# Shaping a nanobody against a Microviridae nonstructural protein

The nanobody covers a patch of helix and strand on a nonstructural protein from unclassified Microviridae. Isoleucines make much of this surface hydrophobic, with acidic and basic side chains alongside.

Target sequence, possibly a single domain: MEPQRKGIYAVRDLVADYILSGLIMENTDAPAIRAFHDALANPQSMLAQHPKDYVLLDLGEINLDTGVIIGATPIIIATGSSWLEQKERAEL

Starting nanobody: QVQLQESGGGSVQPGGSLTLSCAASGYTEYIAFMGWFRQAPGKENEGVAAINIHTGRTTYADSVKGRFTISRDNAKDTVYLRMNSLKPEDTAIYYCASISRISRRGWEADYWGQGTQVTVSS

Computed backbone of the complex, before any changes:
């Protein structure tokens, strides 16, 4: 049986310069970006208050069969600025 | 549920230039990376160039660095591959792809275009 692996993602607060608590595990970038966008769109979330302050990072992966985590240099895969820009273009 | 359409392929002499285009449609809002792959006859598919559509950061295969440039126009959901100083070794079918994740194992393509032929002949 092929090992089950997932990407590990997290939101970084660019102003506070740290990663928010709570990791996101998803097989690919798309569902992680969706979760990030949903948080940006939720008026009750702190991400929605300052969307340009946040980015979504890919941090590595976890092997679900063994529990081994392999980290990587963080990669930005989505930004609050890009989301806001796209939202504002749709409204014009 | 992403549709990709390449254009701009053709025949060119060595040293010539071509620009490929890839228009994306459908559920594109959750894509972080788009890129180009190529397959020459009898060879395996290889990644050529990728761009992070949110940051603009680019990555190139060593064989094309300095000659090819990937760029984006997010307003049109389009990426471009400008290919300069073309060589016969660049002859291949070029595929646009959405990249579902970039990891230590490489570029994991999710959706593919139909491909466009580039032929460099002397």
């Amino acid at each position: 049986m092929e090992p089950q692996r997932k990407g590990i993602y997290a939101v970084r607060d660019l102003v506070a310069d740290y990663i928010l608590s709570g990791l996101i595990m998803e097989n690919t970038d798309a569902p992680a970006i969706r979760a990030f966008h949903d948080a940006l769109a939720n008026p009750q979330s702190m991400l929605a208050q300052h969307p340009k302050d946040y980015v979504l990072l890919d941090l590595g992966e976890i092997n679900l069969d063994t529990g081994v985590i392999i980290g990587a240099t963080p990669i930005i895969i989505a930004t609050g600025s890009s989301w806001l820009e796209q939202k504002e273009r749709a409204e014009l | 549920q992403v549709q990709l359409q390449e254009s701009g392929g053709g025949s060119v002499q060595p040293g010539g230039s071509l620009t490929l285009s890839c228009a994306a449609s459908g559920y594109t809002e959750y894509i972080a990376f788009m890129g180009w792959f190529r397959q020459a006859p009898g060879k395996e598919n290889e990644g050529v160039a990728a761009i992070n559509i949110h940051t603009g950061r680019t990555t190139y295969a060593d064989s094309v660095k300095g000659r090819f440039t990937i760029s984006r126009d997010n307003a049109k959901d389009t990426v471009y591959l400008r290919m300069n100083s073309l060589k016969p070794e660049d002859t291949a079918i070029y595929y646009c792809a959405s990249i579902s994740r970039i990891s230590r194992r490489g570029w994991e393509a999710d959706y593919w275009g139909q491909g466009t032929q580039v032929t460099v002949s002397s």

Numbering runs sequentially along each chain, without an antibody scheme. All structures and binding effects here are computed, and only experiments could confirm them. Each step makes substitutions in the current lead, the best binder design so far.

## Step 1: alanine 32 to tyrosine, arginine 101 to glutamate

Problem: Binder Ala32 rests on target Ile77. Binder Arg101 forms salt bridges with target Asp58 and Glu61 and hydrogen-bonds to Tyr9 and the Gly60 backbone. What do added bulk and reversed charge do?

Solution: Predicted affinity falls sharply, and no reliable pose emerges. Glutamate probably repels the acidic patch, though tyrosine may also crowd the interface.

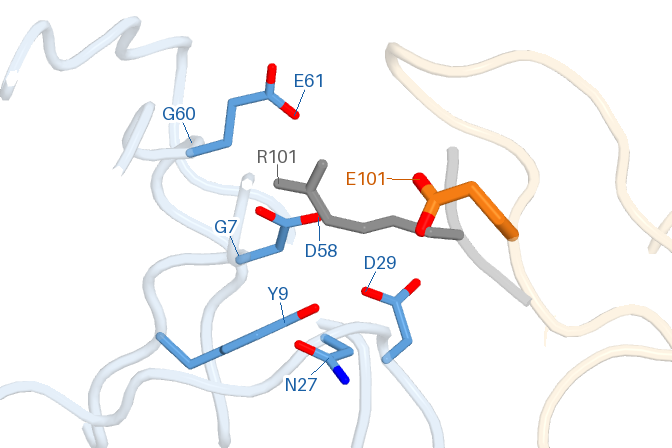
Arginine 101 (gray, old) to glutamate (orange, new), with target Tyr9, Asp58 and Glu61 in blue. Each close-up shows one of several predicted models, with close polar atoms joined by dashes; a bond that most other predictions lack is treated as absent in the text.

## Step 2: phenylalanine 33 to leucine, histidine 54 to tyrosine

Problem: Both original residues lie against target Ile77, and the histidine also meets Ala78 and hydrogen-bonds to Ser82. How does resizing them play out?

Solution: The variant ranks far worse and cannot be placed with confidence. Tyrosine may be too large here, but leucine's effect cannot be separated.

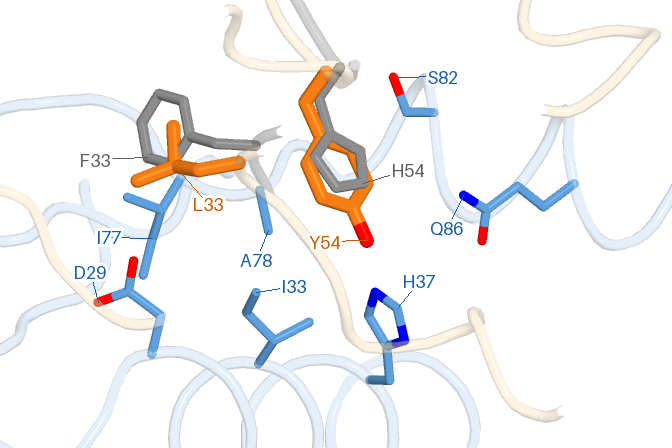
Histidine 54 to tyrosine and phenylalanine 33 to leucine, near target Ile77 and Ser82.

## Step 3: serine 100 to alanine, arginine 104 to proline

Problem: In the binder's CDR3 loop, Ser100 touches target Thr28 and shares a backbone hydrogen bond with Asp29. Binder Arg104 leans on target Ile70. How do nonpolar replacements fare?

Solution: Predicted affinity rises, and both substitutions carry forward. Alanine keeps serine's contacts, while proline only grazes target Glu61. The contacts offer little explanation, though proline may stiffen the loop.

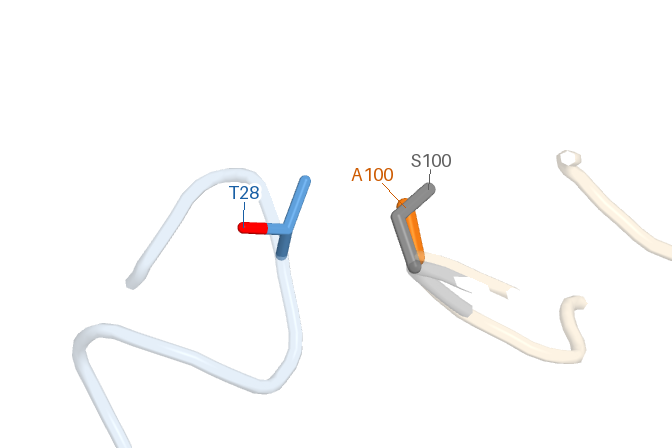
Serine 100 to alanine, beside target Thr28.

## Step 4: tyrosine 30 to asparagine, isoleucine 99 to aspartate

Problem: Binder Tyr30, in CDR1, covers Ala30, Ile33, Arg34 and His37 on a target helix. Binder Ile99 brushes target Asp29. What happens with small polar residues?

Solution: The calculation strongly disfavors them and finds no dependable pose. Asparagine probably covers too little helix, and the new aspartate may repel target Asp29.

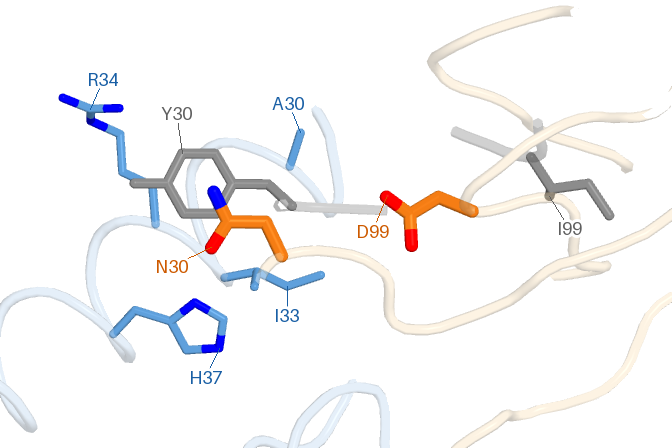
Tyrosine 30 to asparagine and isoleucine 99 to aspartate, with target Ile33, Arg34 and His37.

## Step 5: threonine 55 to tyrosine, serine 103 to arginine

Problem: Binder Thr55 sits against target Ile76, and binder Ser103 just reaches target Glu61. What comes of enlarging both?

Solution: The variant comes out far behind in the prediction, its placement uncertain. Either side chain may need more room than is available.

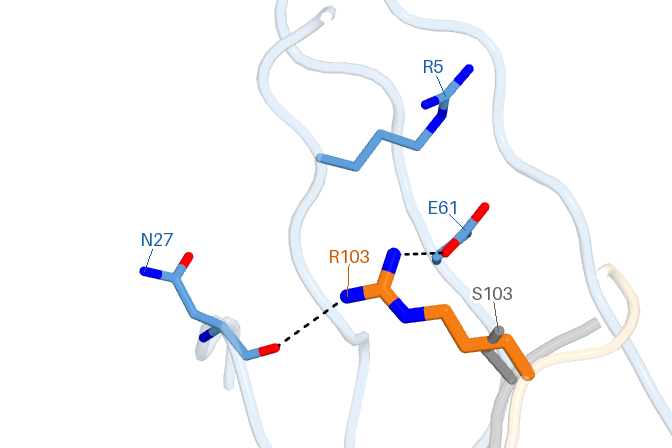
Serine 103 to arginine, near target Arg5, Asn27 and Glu61.

## Step 6: phenylalanine 33 to histidine, alanine 100 to valine, isoleucine 102 to valine

Problem: The phenylalanine contacts target Ile75 and Ile77, the alanine meets Thr28 and Asp29, and the isoleucine skims Asp58 and Ile75. Which way does the ranking move?

Solution: The design ranks worse. Both valines preserve the earlier contacts, but histidine meets the target isoleucines only lightly, and binder His54 stops packing against target Ser82. A polar ring may suit this hydrophobic strand poorly.

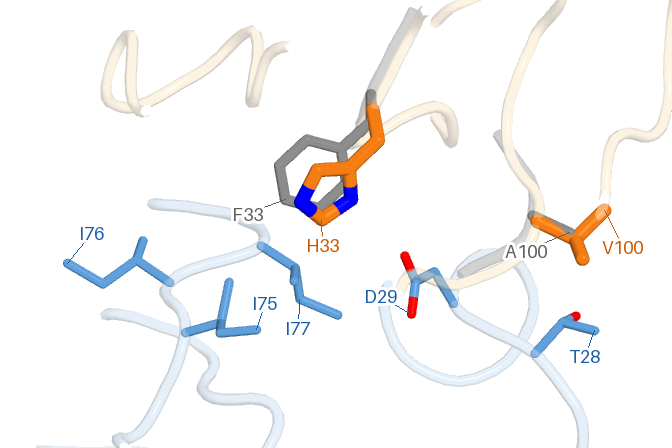
Phenylalanine 33 to histidine and alanine 100 to valine, near target Thr28, Ile75 and Ile77.

## Step 7: alanine 32 to valine, asparagine 52 to serine

Problem: Binder Ala32 touches target Ile77, while binder Asn52, in CDR2, hydrogen-bonds to the target's Ile76 backbone. Do modest size changes matter?

Solution: By the model, this variant is far less likely to bind, and its pose is unresolved. Valine may be cramped, or serine too short to reach the backbone.

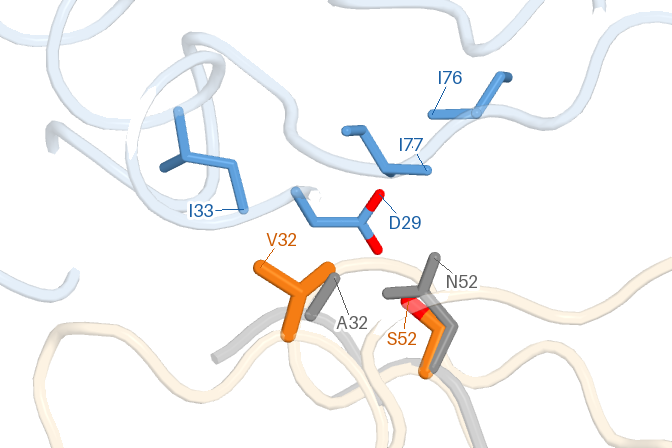
Alanine 32 to valine and asparagine 52 to serine, overlaid on the earlier pose near target Ile76 and Ile77.

## Step 8: isoleucine 102 to lysine, arginine 105 to methionine

Problem: Binder Ile102 grazes target Asp58 and Ile75. Binder Arg105 pairs with target Glu61 but lies against the similarly charged Arg5. What does relocating the positive charge do?

Solution: Predicted affinity falls. Lysine settles on target Ile75 and binder Arg101 gains contact with target Thr28, but methionine makes no lasting contact. The lost salt bridge plausibly outweighs those gains.

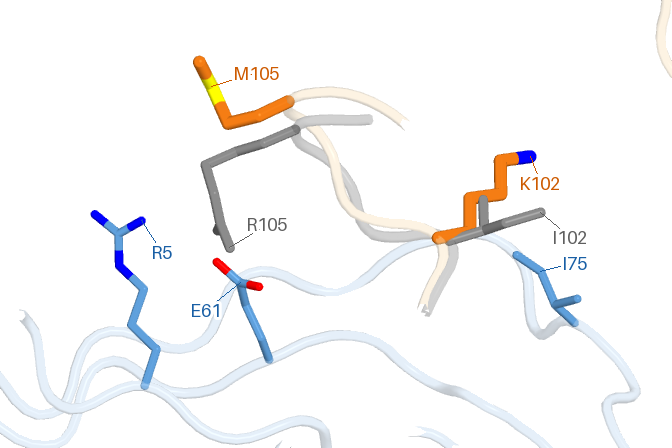
Isoleucine 102 to lysine and arginine 105 to methionine, with target Arg5, Glu61 and Ile75.

## Step 9: glutamate 29 to glutamine, histidine 54 to isoleucine

Problem: Binder Glu29 brushes target His37 and Gln86. Binder His54 contacts target Ile77 and Ala78 and hydrogen-bonds to Ser82. What follows from reducing their polarity?

Solution: The pair comes out ahead in the prediction and joins the current lead. Glutamine remains peripheral, while isoleucine keeps target Ile77 and Ala78 but gives up Ser82. Hydrophobic packing may suit this strand, although removing the charge could also contribute.

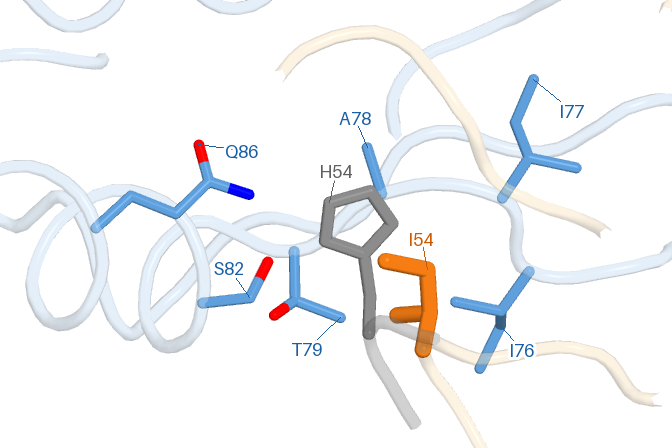
Histidine 54 to isoleucine, beside target Ile77, Ala78 and Ser82.

## Step 10: isoleucine 54 to histidine, arginine 105 to tyrosine

Problem: Binder Ile54 rests on target Ile77 and Ala78, and binder Arg105 bridges to target Glu61. How do rings compare?

Solution: They rank far worse. Histidine regains target Ser82 and bonds to the Ile77 backbone, while tyrosine touches Glu61 without pairing charges. Since earlier leads accommodate histidine, losing arginine is the likelier main cause.

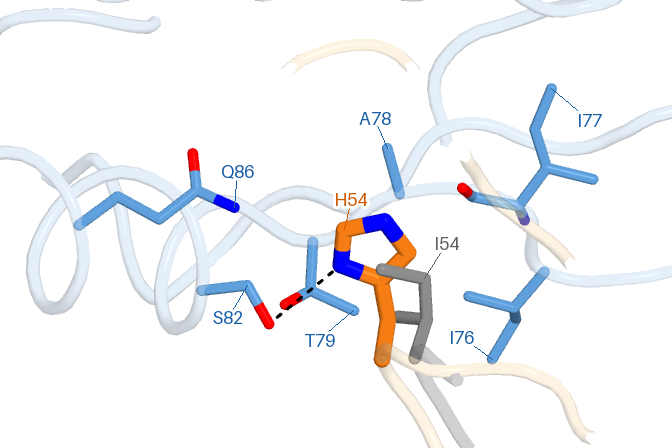
Isoleucine 54 to histidine, beside target Ile77, Ala78 and Ser82.

## Step 11: isoleucine 102 to arginine, serine 103 to threonine

Problem: Binder Ile102 and Ser103 only skim target Asp58 and Glu61, respectively. What does another arginine do here?

Solution: Predicted affinity is essentially unchanged, so the current lead stays. Arginine forms a salt bridge with target Asp58, hydrogen-bonds to the Asp58 and Thr73 backbones, and lies on Ile75. Threonine adds little.

Meanwhile, binder Arg101 trades its bonds to target Tyr9, Asp58 and Gly60 for contacts with Asn27 and Glu61. Gains and losses may cancel.

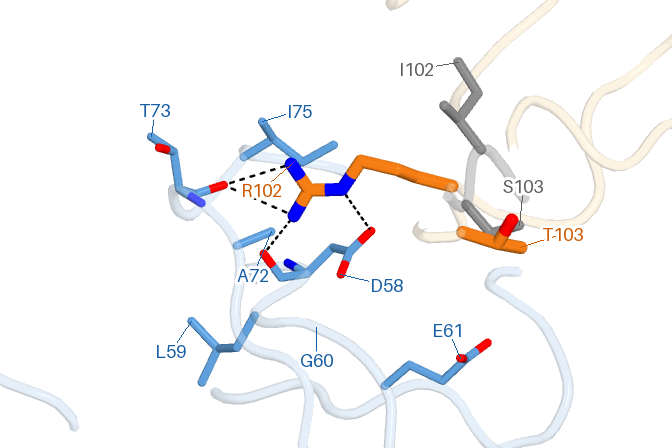
Isoleucine 102 to arginine and serine 103 to threonine, near target Asp58, Glu61 and Thr73.

## Step 12: tyrosine 30 to methionine, serine 103 to threonine

Problem: Binder Tyr30 spans the target helix, and binder Ser103 grazes target Glu61. How does a flexible chain compare with the ring?

Solution: Predicted affinity falls steeply, although both replacements touch the same target residues. Contacts alone do not explain this. Threonine appears tolerated in step 11, suggesting that tyrosine's shape or hydroxyl matters.

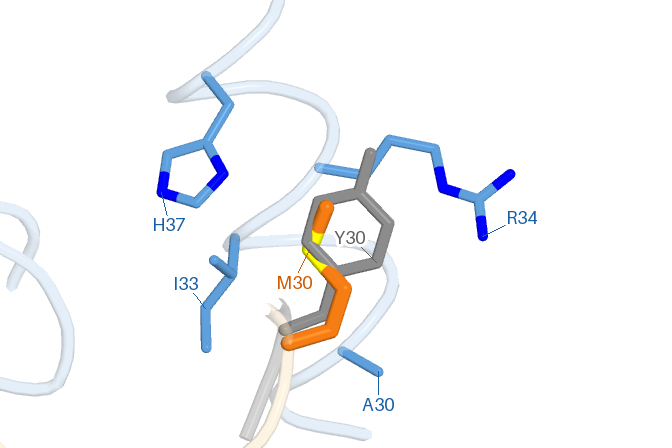
Tyrosine 30 to methionine, against target Ala30, Ile33, Arg34 and His37.

## Step 13: arginine 57 to glutamate, isoleucine 102 to arginine

Problem: Binder Arg57 has no stable partner on the target, and binder Ile102 just reaches target Asp58. Does redistributing charge matter?

Solution: The variant ranks about level and is not kept. Glutamate stays out of contact, and arginine lies on target Ile75 without a salt bridge. Binder Pro104 gains packing against target Glu61, apparently to little effect.

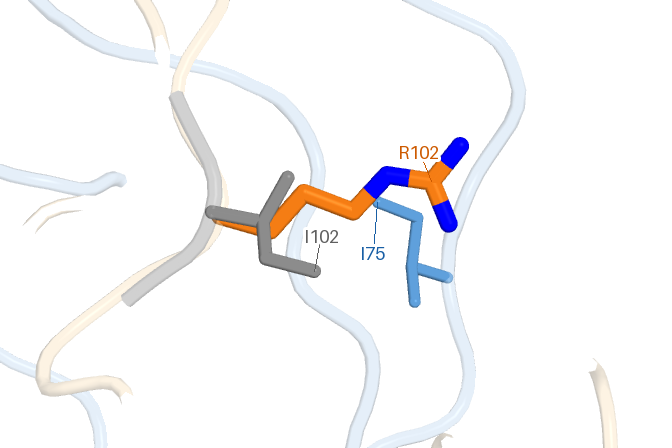
Isoleucine 102 to arginine, beside target Ile75.

## Step 14: phenylalanine 33 to isoleucine, isoleucine 102 to arginine, serine 103 to threonine

Problem: Binder Phe33 now rests on target Ile75, while binder Ile102 and Ser103 brush target Asp58 and Glu61. How does this combination fare?

Solution: The calculation favors it, and all three substitutions carry forward. Binder Arg101 and Arg102 arrange themselves as in step 11, while the new isoleucine scarcely reaches target Ile75.

Only binder position 33 differs from that step's variant, so it accounts for the gain in this setting. Its lighter contact does not show why; perhaps a smaller, branched hydrophobe lets the loops settle.

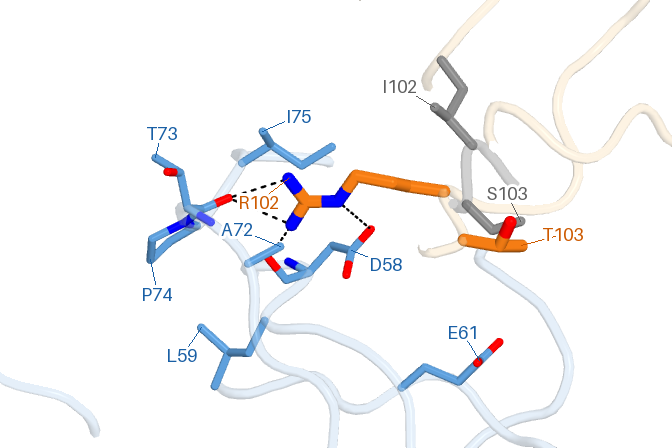
Isoleucine 102 to arginine and serine 103 to threonine, near target Asp58, Thr73 and Ile75.

## Step 15: threonine 55 to tyrosine, arginine 102 to lysine, tryptophan 107 to leucine

Problem: The threonine contacts target Ile76, the arginine bonds to Asp58 and Thr73, and both arginine and tryptophan lie on Ile75. What does replacing them together do?

Solution: Binding becomes far less likely, by the model, with no trustworthy pose. Tyrosine 55 also features in step 5's drop, but lysine's more limited hydrogen bonding or leucine's smaller surface could contribute.

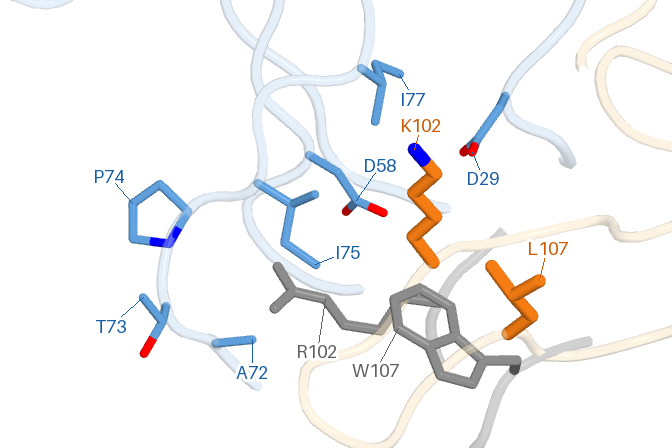
Arginine 102 to lysine and tryptophan 107 to leucine, near target Asp58, Thr73 and Ile75.

## Step 16: tyrosine 30 to phenylalanine, arginine 101 to proline

Problem: Binder Tyr30 covers the target helix. Binder Arg101 touches target Gly7 and Thr28, bonds to the Asn27 backbone and pairs with Glu61. What happens without the hydroxyl and the charge?

Solution: The design ranks far worse, and its position is uncertain. Proline removes the salt bridge and may distort CDR3, so the hydroxyl's own importance remains unknown.

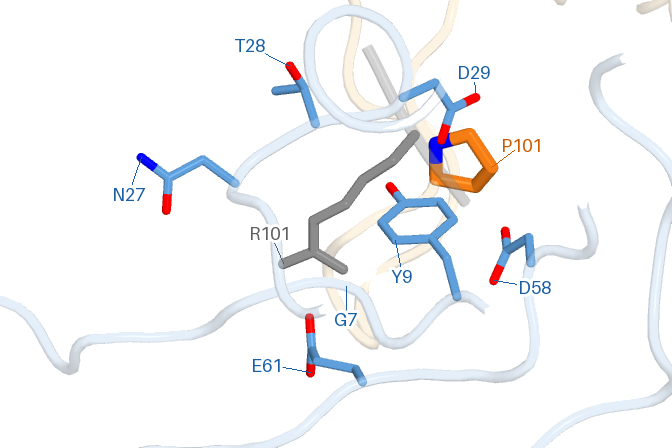
Arginine 101 to proline, overlaid on the earlier pose near target Asn27, Thr28 and Glu61.

## Step 17: arginine 101 to phenylalanine, threonine 103 to isoleucine

Problem: Binder Arg101 pairs with target Glu61, which binder Thr103 lightly touches. How do hydrophobic side chains fare here?

Solution: They come out far behind in the prediction. Phenylalanine lies against target Arg5 and Thr28, and isoleucine grazes Arg5 and Glu61. Binder Glu108 gains a salt bridge to target Arg5, but binder Arg105 loses its own to target Glu61. Depriving that acid of its arginine partners is probably costly.

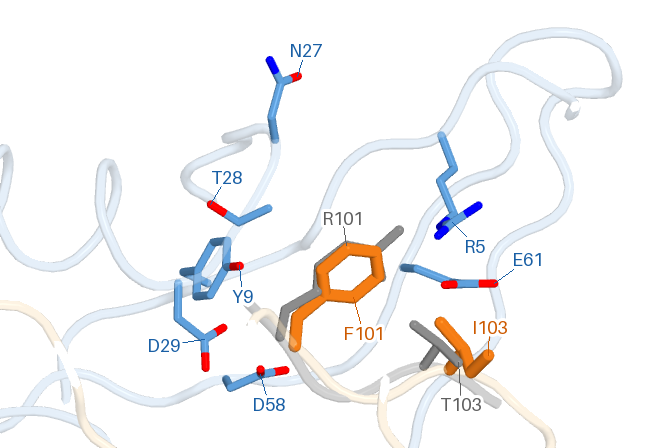
Arginine 101 to phenylalanine and threonine 103 to isoleucine, near target Arg5, Thr28 and Glu61.

## The resulting design

The step 14 design is best overall, with a confidently modelled interface and a predicted ranking far above the start. It carries Ala100 and Pro104 from step 3, Gln29 and Ile54 from step 9, and Ile33, Arg102 and Thr103 from step 14.

Final sequence: QVQLQESGGGSVQPGGSLTLSCAASGYTQYIAIMGWFRQAPGKENEGVAAINIITGRTTYADSVKGRFTISRDNAKDTVYLRMNSLKPEDTAIYYCASIARRTPRGWEADYWGQGTQVTVSS

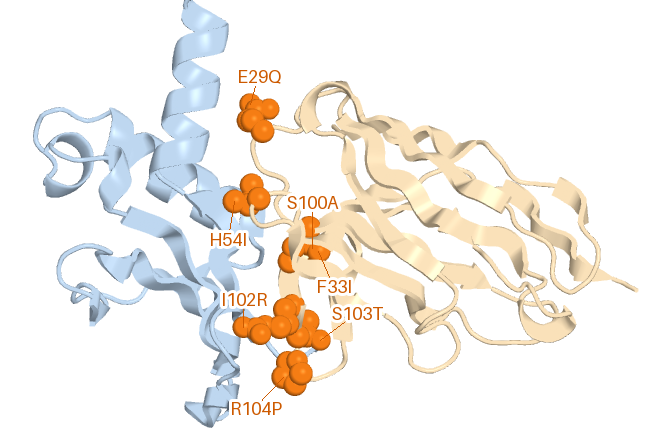
The final complex, with the target pale blue, the binder pale orange and side chains differing from the start as orange spheres.

## What this target wants

The predictions favor positive charge facing the target's acidic strand: binder Arg101 and Arg105 pair with target Glu61, and binder Arg102 with target Asp58. On the helix, they favor tyrosine at binder position 30.

Along target Ile75 to Ala78, the favored binder surface is largely hydrophobic: small Ala32, branched Ile33, Ile54 and Thr55, and broad Trp107. Binder Asn52 and the backbone of Ala100 add hydrogen bonds to the target's main chain.

The calculations disfavor designs that replace binder Tyr30, remove the charge at 101 or 105, enlarge 32 or 55, or shorten 52. Because these substitutions come in combinations, each individual warning remains an inference.